Biochemist: The target comes from the S-layer associated multidomain endoglucanase of Caldanaerobius polysaccharolyticus, and its partner is a 71-residue minibinder.

Target sequence: GSHMVNMVSNPGFEDGLDSWQDWQQDMSAVPEAAHNGALGLKIGGGKAAGGGQDIPLKPNTTYILGAWAKFDSKPAGTFDVVVQYHLKDANNTYVQHILNFNETDWTYKQLLFTTPDVFGSTPQLALWKGDTSKANLYVDDVYLVEV

Starting binder: VLEILEELAADGYGSVAQLDDGTVLFVAPADNEAAAEIVRELADDDVEVEVDEFEPSAGFRFRLYRFRRRR

The predicted pose of the binder on its target:
């Protein structure tokens, strides 16, 4: 419809880290990470780190996943924005829909994906900085929208 | 239509997918005038385009274009 709803809670980090898991204790909502609004998410450099949230999704439904991100200096690896889940099949097949970032200027990326008939696990939206360099990762305006 | 939108997506203007029923989806920032111009050129007597907008965070508006062949 004409008013599509973002499934991500606290997608711009204006409520701090509310609704976001912080797996390595390296996440903070800070002004220097804001692409728009007052705050964005910083994932600190020096090690792989990230967080996420679990988001139940409808089966057989197409979604748009997107975000704005940058590193504050040249990274050696990537930052990934991922929706991931297992299928309900004999092998518990793991599916990931991945946006990769390595840019040092604010960059927007998005992808479309269609969910399976039946989920084997609750989908998770992950914000994963695999890069281990000193570069800090800034991400803001994360969205997951039903089409 | 799909080939042109795939080229736009490869150039960073947006993202594209095709649904099982043949509908082609294209999503781009609402302020991307180059994308909007090309979308207008793709609409014709045989291809209809539906446009939705969404704003996932304050200040970021996106357009979803749905391309369908007329029946």
């Amino acid at each position: 419809g004409s008013h599509m709803v973002n499934m991500v809670s606290n997608p711009g980090f204006e409520d701090g880290l509310d609704s976001w898991q912080d797996w390595q204790q390296d996440m903070s909502a800070v002004p220097e990470a804001a692409h728009n609004g007052a705050l964005g998410l910083k994932i600190g450099g020096g090690k792989a780190a990230g967080g996420g949230q679990d988001i139940p999704l409808k089966p057989n439904t197409t979604y748009i996943l997107g975000a704005w991100a940058k590193f504050d200096s040249k990274p050696a690896g990537t930052f990934d924005v991922v929706v991931q889940y297992h299928l309900k099949d004999a092998n518990n097949t793991y599916v990931q829909h991945i946006l990769n970032f390595n840019e040092t200027d604010w960059t927007y990326k998005q992808l479309l994906f269609t969910t399976p008939d039946v989920f084997g696990s609750t989908p998770q939206l992950a914000l994963w900085k695999g890069d281990t360099s000193k570069a800090n990762l800034y991400v803001d305006d994360v969205y997951l929208v039903e089409v | 239509v799909l080939e042109i939108l795939e080229e736009l997506a490869a150039d960073g203007y947006g993202s594209v997918a095709q649904l099982d029923d043949g509908t082609v989806l294209f999503v781009a920032p609402a302020d991307n005038e180059a994308a909007a111009e090309i979308v207008r050129e793709l609409a014709d007597d045989d291809v209809e385009v539906e446009v939705d907008e969404f704003e996932p965070s304050a200040g970021f508006r996106f357009r979803l274009y749905r391309f369908r062949r007329r029946r």

Where does the binder sit?

Structural biologist: Its strands cover a sheet bearing the target's Ile64, Tyr108, Gln110, Leu112 and Tyr143, while a loop reaches target Asn36 and Asp141. All structures and binding changes here are computed, not measured. Each mutant is compared with the baseline, the best design so far.

Biochemist: Up, down, or flat: binding after L25Q/L64M?

Structural biologist: Down, by prediction. Binder Leu25 and Leu64, on the second and fourth strands, both touch target Val147, and Leu64 also meets target Met4. The mutant cannot be placed reliably. Polar glutamine may suit this greasy patch poorly, but either mutation could be responsible.

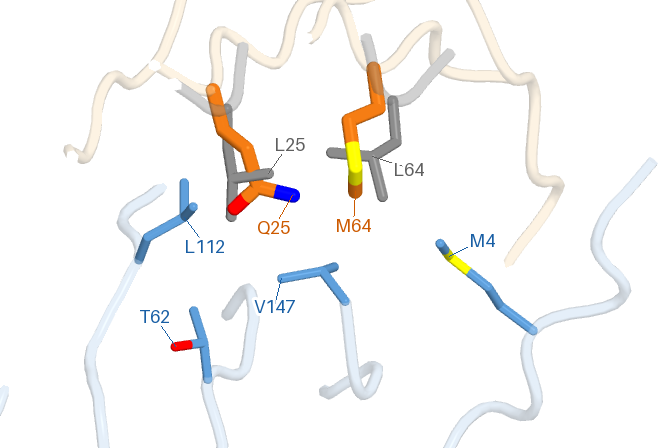
L25Q/L64M, with old side chains gray, new ones orange, and target Met4, Thr62, Leu112 and Val147 blue. Here and below, any dashes link polar atoms that lie close in one sampled model; a bond that most other predictions lack is treated as absent in the text.

Biochemist: Tell me what L25E does to affinity.

Structural biologist: It lowers predicted affinity. No dependable pose emerges, but exchanging leucine for a carboxylate beside target Val147 probably sacrifices a useful nonpolar contact.

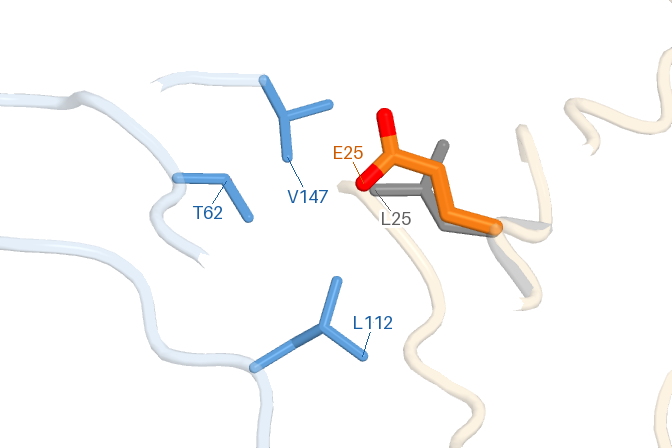
L25E laid onto the earlier design's pose, near target Thr62, Leu112 and Val147.

Biochemist: Does S57M impair binding?

Structural biologist: No, predicted binding improves, and S57M joins the baseline. In the binder's loop, Ser57 hydrogen-bonds to target Asp141. Methionine gives up that bond, stays against Asp141 and also reaches target Pro11, so its length may help. Elsewhere, binder Ser15 gains a hydrogen bond to the backbone of target Gln110.

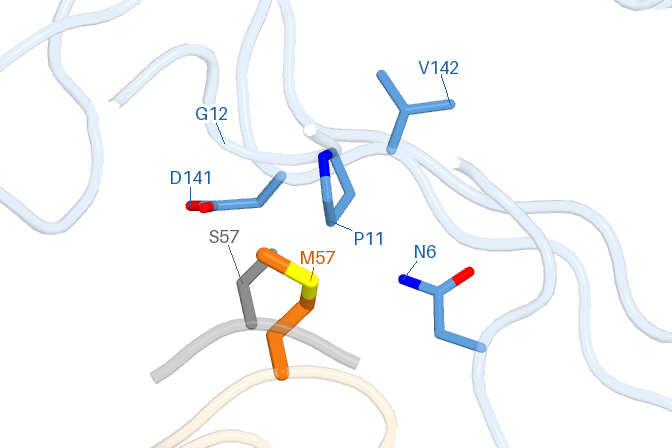
S57M near target Asn6, Pro11, Gly12, Asp141 and Val142.

Biochemist: What's the binding verdict on F54I?

Structural biologist: Unfavorable: much weaker predicted binding. Phe54, on the binder's third strand, lies against target Met4, Ile64 and Val145. The mutant's placement is uncertain. Isoleucine is also hydrophobic, which suggests that the ring's breadth matters.

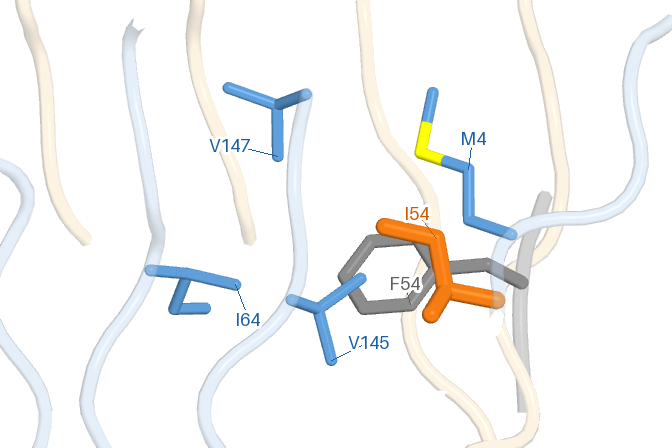
F54I among target Met4, Ile64, Val145 and Val147.

Biochemist: Is V16I/L25R an improvement or a regression?

Structural biologist: A large predicted regression. Binder Val16, on the first strand, only grazes target Leu112, while binder Leu25 rests on target Thr62 in this baseline. The new contacts are unresolved. Arginine's charge is a plausible culprit, given L25E, though V16I may contribute.

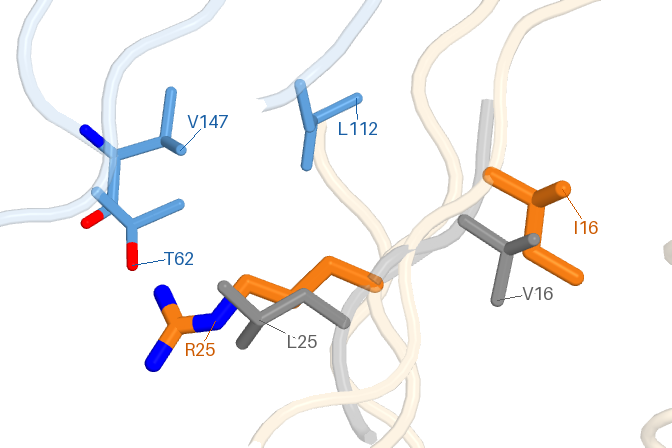
V16I/L25R with target Thr62, Leu112 and Val147.

Biochemist: Does binding go up, go down or stay flat with L19V/V27A?

Structural biologist: It is predicted to go down, with no clear docking position. On the binder's second strand, Val27 contacts target Ile64 and Leu112, and its backbone hydrogen-bonds to target Gln110. Binder Leu19, on the first strand, just brushes target Thr62 and Thr114. Shortening both side chains may leave the interface underfilled.

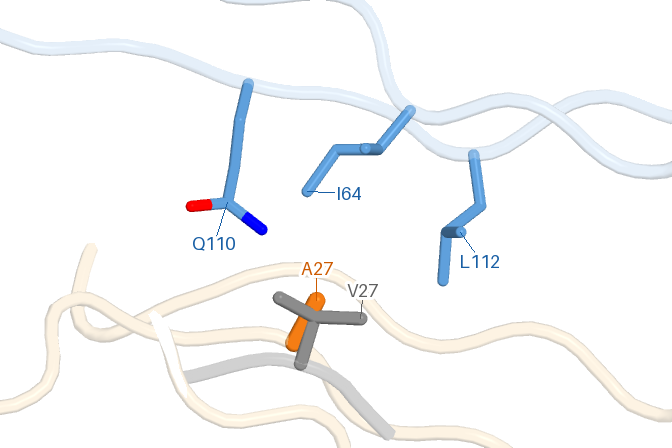
V27A beside target Ile64, Gln110 and Leu112.

Biochemist: What does L19Q/L64M do to affinity?

Structural biologist: It sharply lowers computed affinity, and no trustworthy pose results. Binder Leu19, at the fringe near target Thr62, turns polar, while binder Leu64, against target Met4 and Val147, becomes more flexible. Both mutants containing L64M fare worse, but neither isolates it.

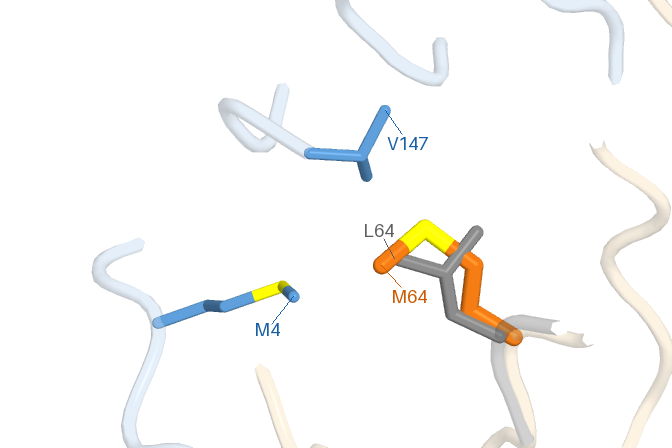
L64M beside target Met4 and Val147.

Biochemist: Does A17L/F60D impair binding?

Structural biologist: No, modelled binding improves, and both enter the baseline. On the binder's first strand, Ala17 touches target Leu112, and leucine extends to target Phe113 too. In the binder's loop, Phe60 lies against target His35, Asn36, Trp68 and Asp141. Aspartate instead hydrogen-bonds to target Tyr143, though it sits near the like charge of Asp141. Either the extra packing or the new bond could account for the gain.

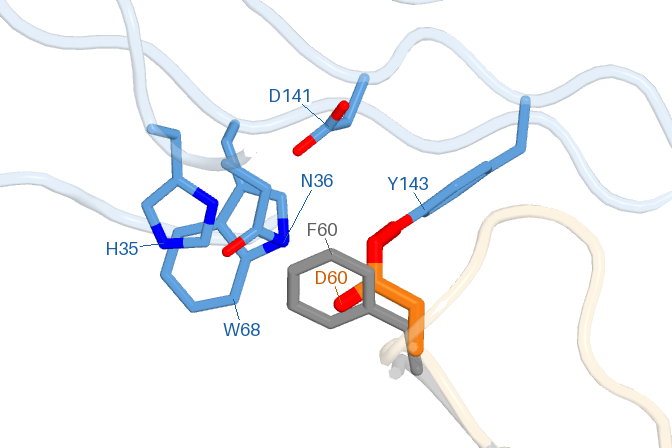
F60D with target His35, Asn36, Trp68, Asp141 and Tyr143.

Biochemist: What's the verdict on D52Q/E55P?

Structural biologist: Unfavorable: binding is expected to be far weaker. Binder Asp52, on the third strand, touches target Met4, whereas binder Glu55, in the loop, has no lasting target contact. Proline might distort that loop, but without a reliable pose the cause stays open.

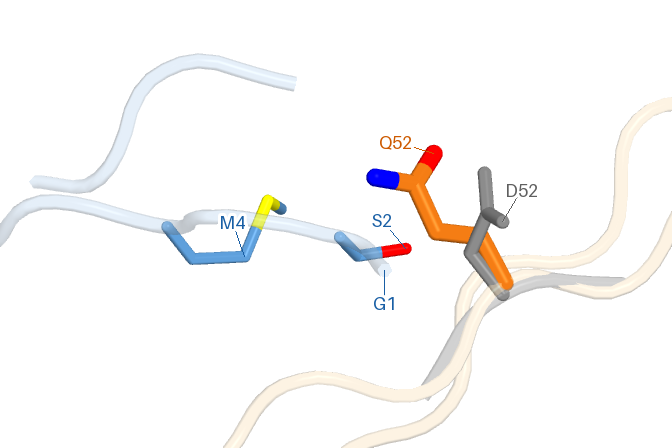
D52Q near target Gly1, Ser2 and Met4.

Biochemist: F26L/V27I: improvement or regression?

Structural biologist: A predicted regression. Neither residue at binder position 26 steadily touches the target. Binder Ile27 keeps valine's contacts with target Ile64, Gln110 and Leu112, backbone hydrogen bond included. Binder Ser15 loses a hydrogen bond to target Gln110, while binder Asp60 gains one to target Trp68. These contacts offer no clear explanation.

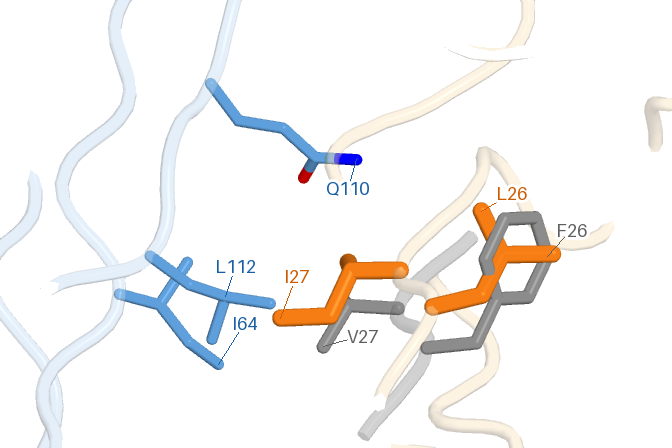
F26L/V27I with target Ile64, Gln110 and Leu112.

Biochemist: Up, down, or flat after L17F/M57K?

Structural biologist: Predicted binding goes far up, and both are carried forward. The pose shifts, and binder Phe17 lies across target Gln110, Leu111 and Leu112, where leucine meets Leu112 and Phe113.

Binder Met57 touches target Pro11, Asp141 and Tyr143. Lysine instead forms salt bridges with target Glu14, Asp140 and Asp141, and hydrogen-bonds to the backbone of target Gly12, Asn36 and Leu39. Its positive tip seems well matched to this acidic pocket, though the gain belongs to the pair of mutations.

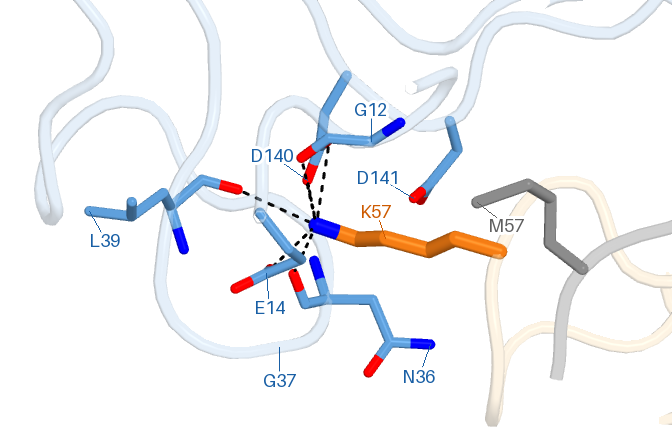
M57K among target Gly12, Glu14, Asn36, Leu39, Asp140 and Asp141.

Biochemist: Tell me what F17Y/V27L does to affinity.

Structural biologist: It greatly lowers predicted affinity. Of phenylalanine's partners, binder Tyr17 keeps only target Leu112. Binder Leu27 still touches target Ile64 and Gln110 but lacks valine's backbone hydrogen bond to Gln110. The added hydroxyl or the longer leucine may disturb a close fit.

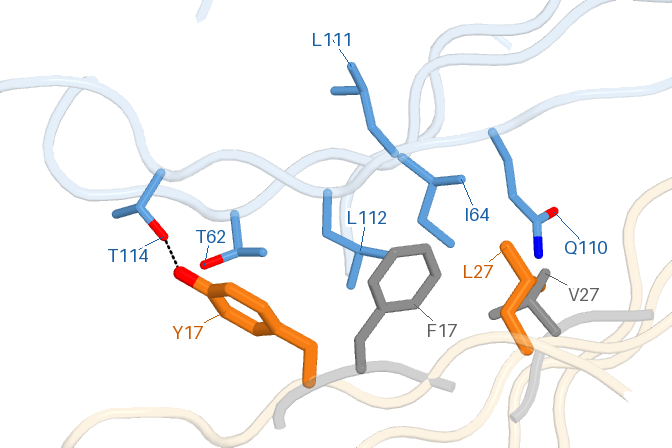
F17Y/V27L near target Ile64, Gln110, Leu111 and Leu112.

Biochemist: Does Y13F impair binding?

Structural biologist: No, predicted binding is about the same, and the baseline keeps tyrosine. Either ring in this binder loop only skims target Tyr108, so the hydroxyl appears to matter little.

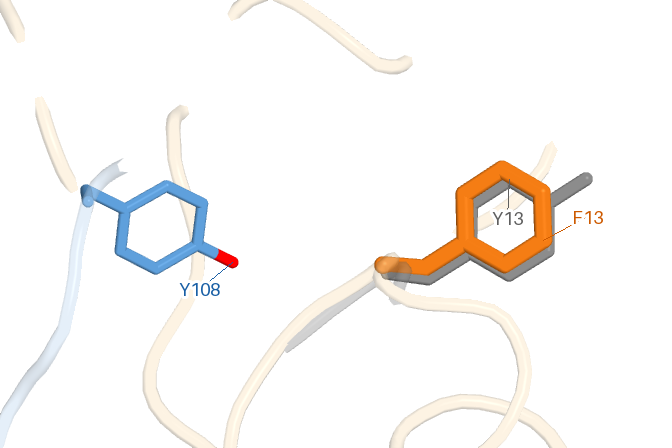
Y13F beside target Tyr108.

Biochemist: And the binding verdict on F17L/D52E?

Structural biologist: Unfavorable: far weaker in the prediction. Binder Leu17 meets target Leu112 and Phe113, losing the ring's contacts with Gln110 and Leu111. Binder Glu52 still hydrogen-bonds to target Ser2 and touches target Met4, but loses aspartate's bond to the Ser2 backbone. Either loss could matter.

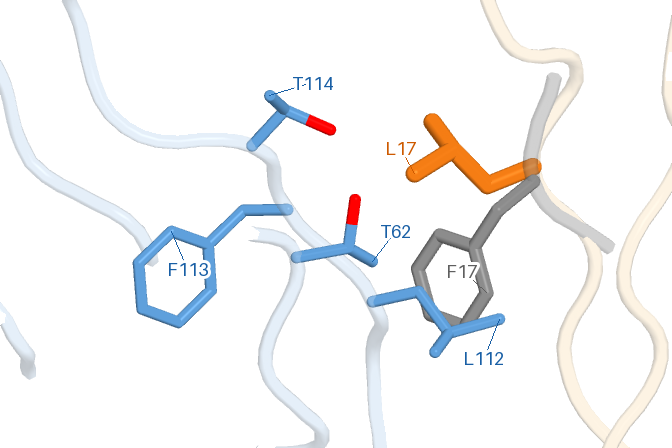
F17L, with the old binder laid onto the new pose, near target Thr62, Leu112, Phe113 and Thr114.

Biochemist: Is P29G/E55N an improvement or a regression?

Structural biologist: A large computed regression, with no settled pose. Pro29, on the binder's second strand, rests against target Tyr108, and binder Glu55 hardly reaches target Asn6. Glycine would remove proline's packing and loosen the backbone, although E55N cannot be excluded.

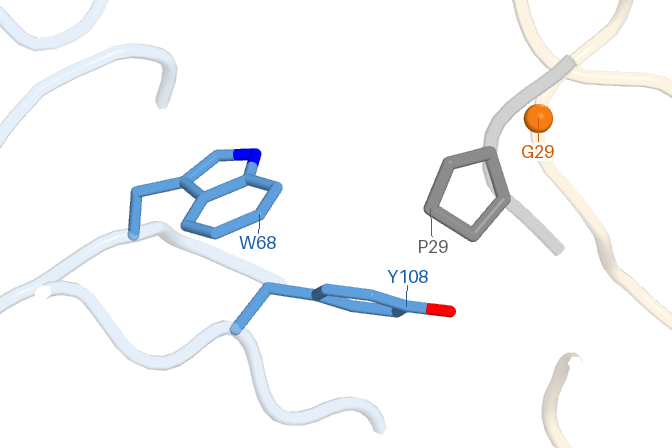
P29G near target Trp68 and Tyr108.

Biochemist: Binding after F17I: up, down, or flat?

Structural biologist: Far down, by prediction. Like leucine, binder Ile17 touches target Leu112 and Phe113 while missing Gln110 and Leu111. Binder Pro56 also loses its backbone hydrogen bond to target Asn6. This mutation isolates position 17, and suggests that a flat ring fits that target strand better than a branched chain.

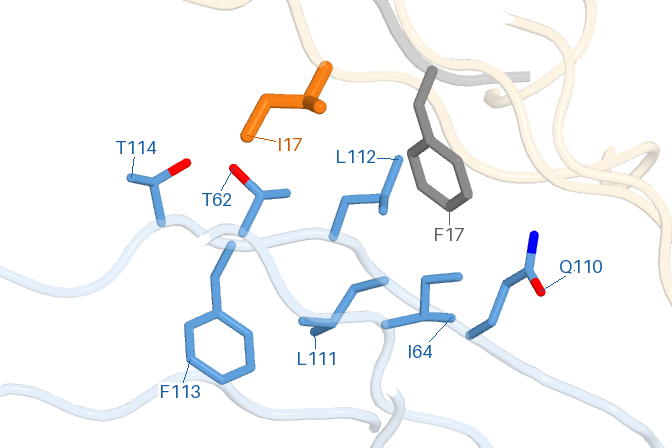
F17I with target Gln110, Leu111, Leu112 and Phe113.

Biochemist: What does K57L/D60L do to affinity?

Structural biologist: It lowers modelled affinity steeply. Binder Leu57 touches target Pro11 and Asp141 but cannot make lysine's salt bridges or side-chain hydrogen bonds. Binder Leu60 meets target Trp68 and Asp141, removing aspartate's like charge beside Asp141. Losing lysine's network probably outweighs any such relief, though the mutations are not separated.

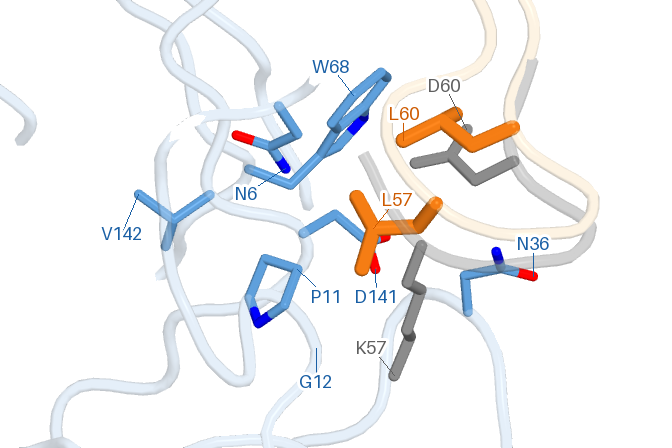
K57L/D60L near target Pro11, Asn36, Trp68 and Asp141.

Biochemist: Which design is best overall?

Structural biologist: The one carrying A17F/S57K/F60D relative to the start. It is predicted to bind far better, with a confidently modelled interface.

Final binder: VLEILEELAADGYGSVFQLDDGTVLFVAPADNEAAAEIVRELADDDVEVEVDEFEPKAGDRFRLYRFRRRR

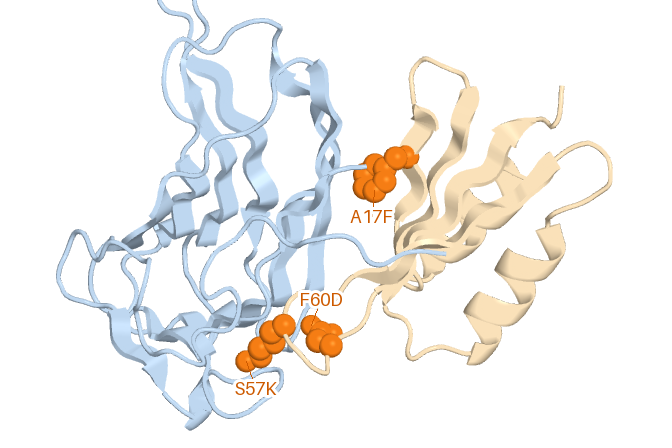
The final complex, with the target pale blue, the binder pale orange and the side chains changed by A17F/S57K/F60D as orange spheres.

Biochemist: So what does this target want from a binder?

Structural biologist: The predictions favor phenylalanine at binder positions 17 and 54, the first over target Gln110 to Leu112, the second against target Met4, Tyr143 and Val145. Isoleucine replaces neither. They also favor lysine at binder position 57, reaching target Glu14, Asp140 and Asp141, though that evidence comes from paired mutations.

Binder position 25, near target Val147, is best kept nonpolar. Less directly, the predictions support keeping the binder's Val27 and Pro29 for close fit, Leu19 and Leu64 for hydrophobic cover, and Asp52 for hydrogen bonds to target Ser2. Binder Asp60 is retained without proof of its own benefit. Avoid charge on the hydrophobic patch, and be wary of resizing side chains that already fit.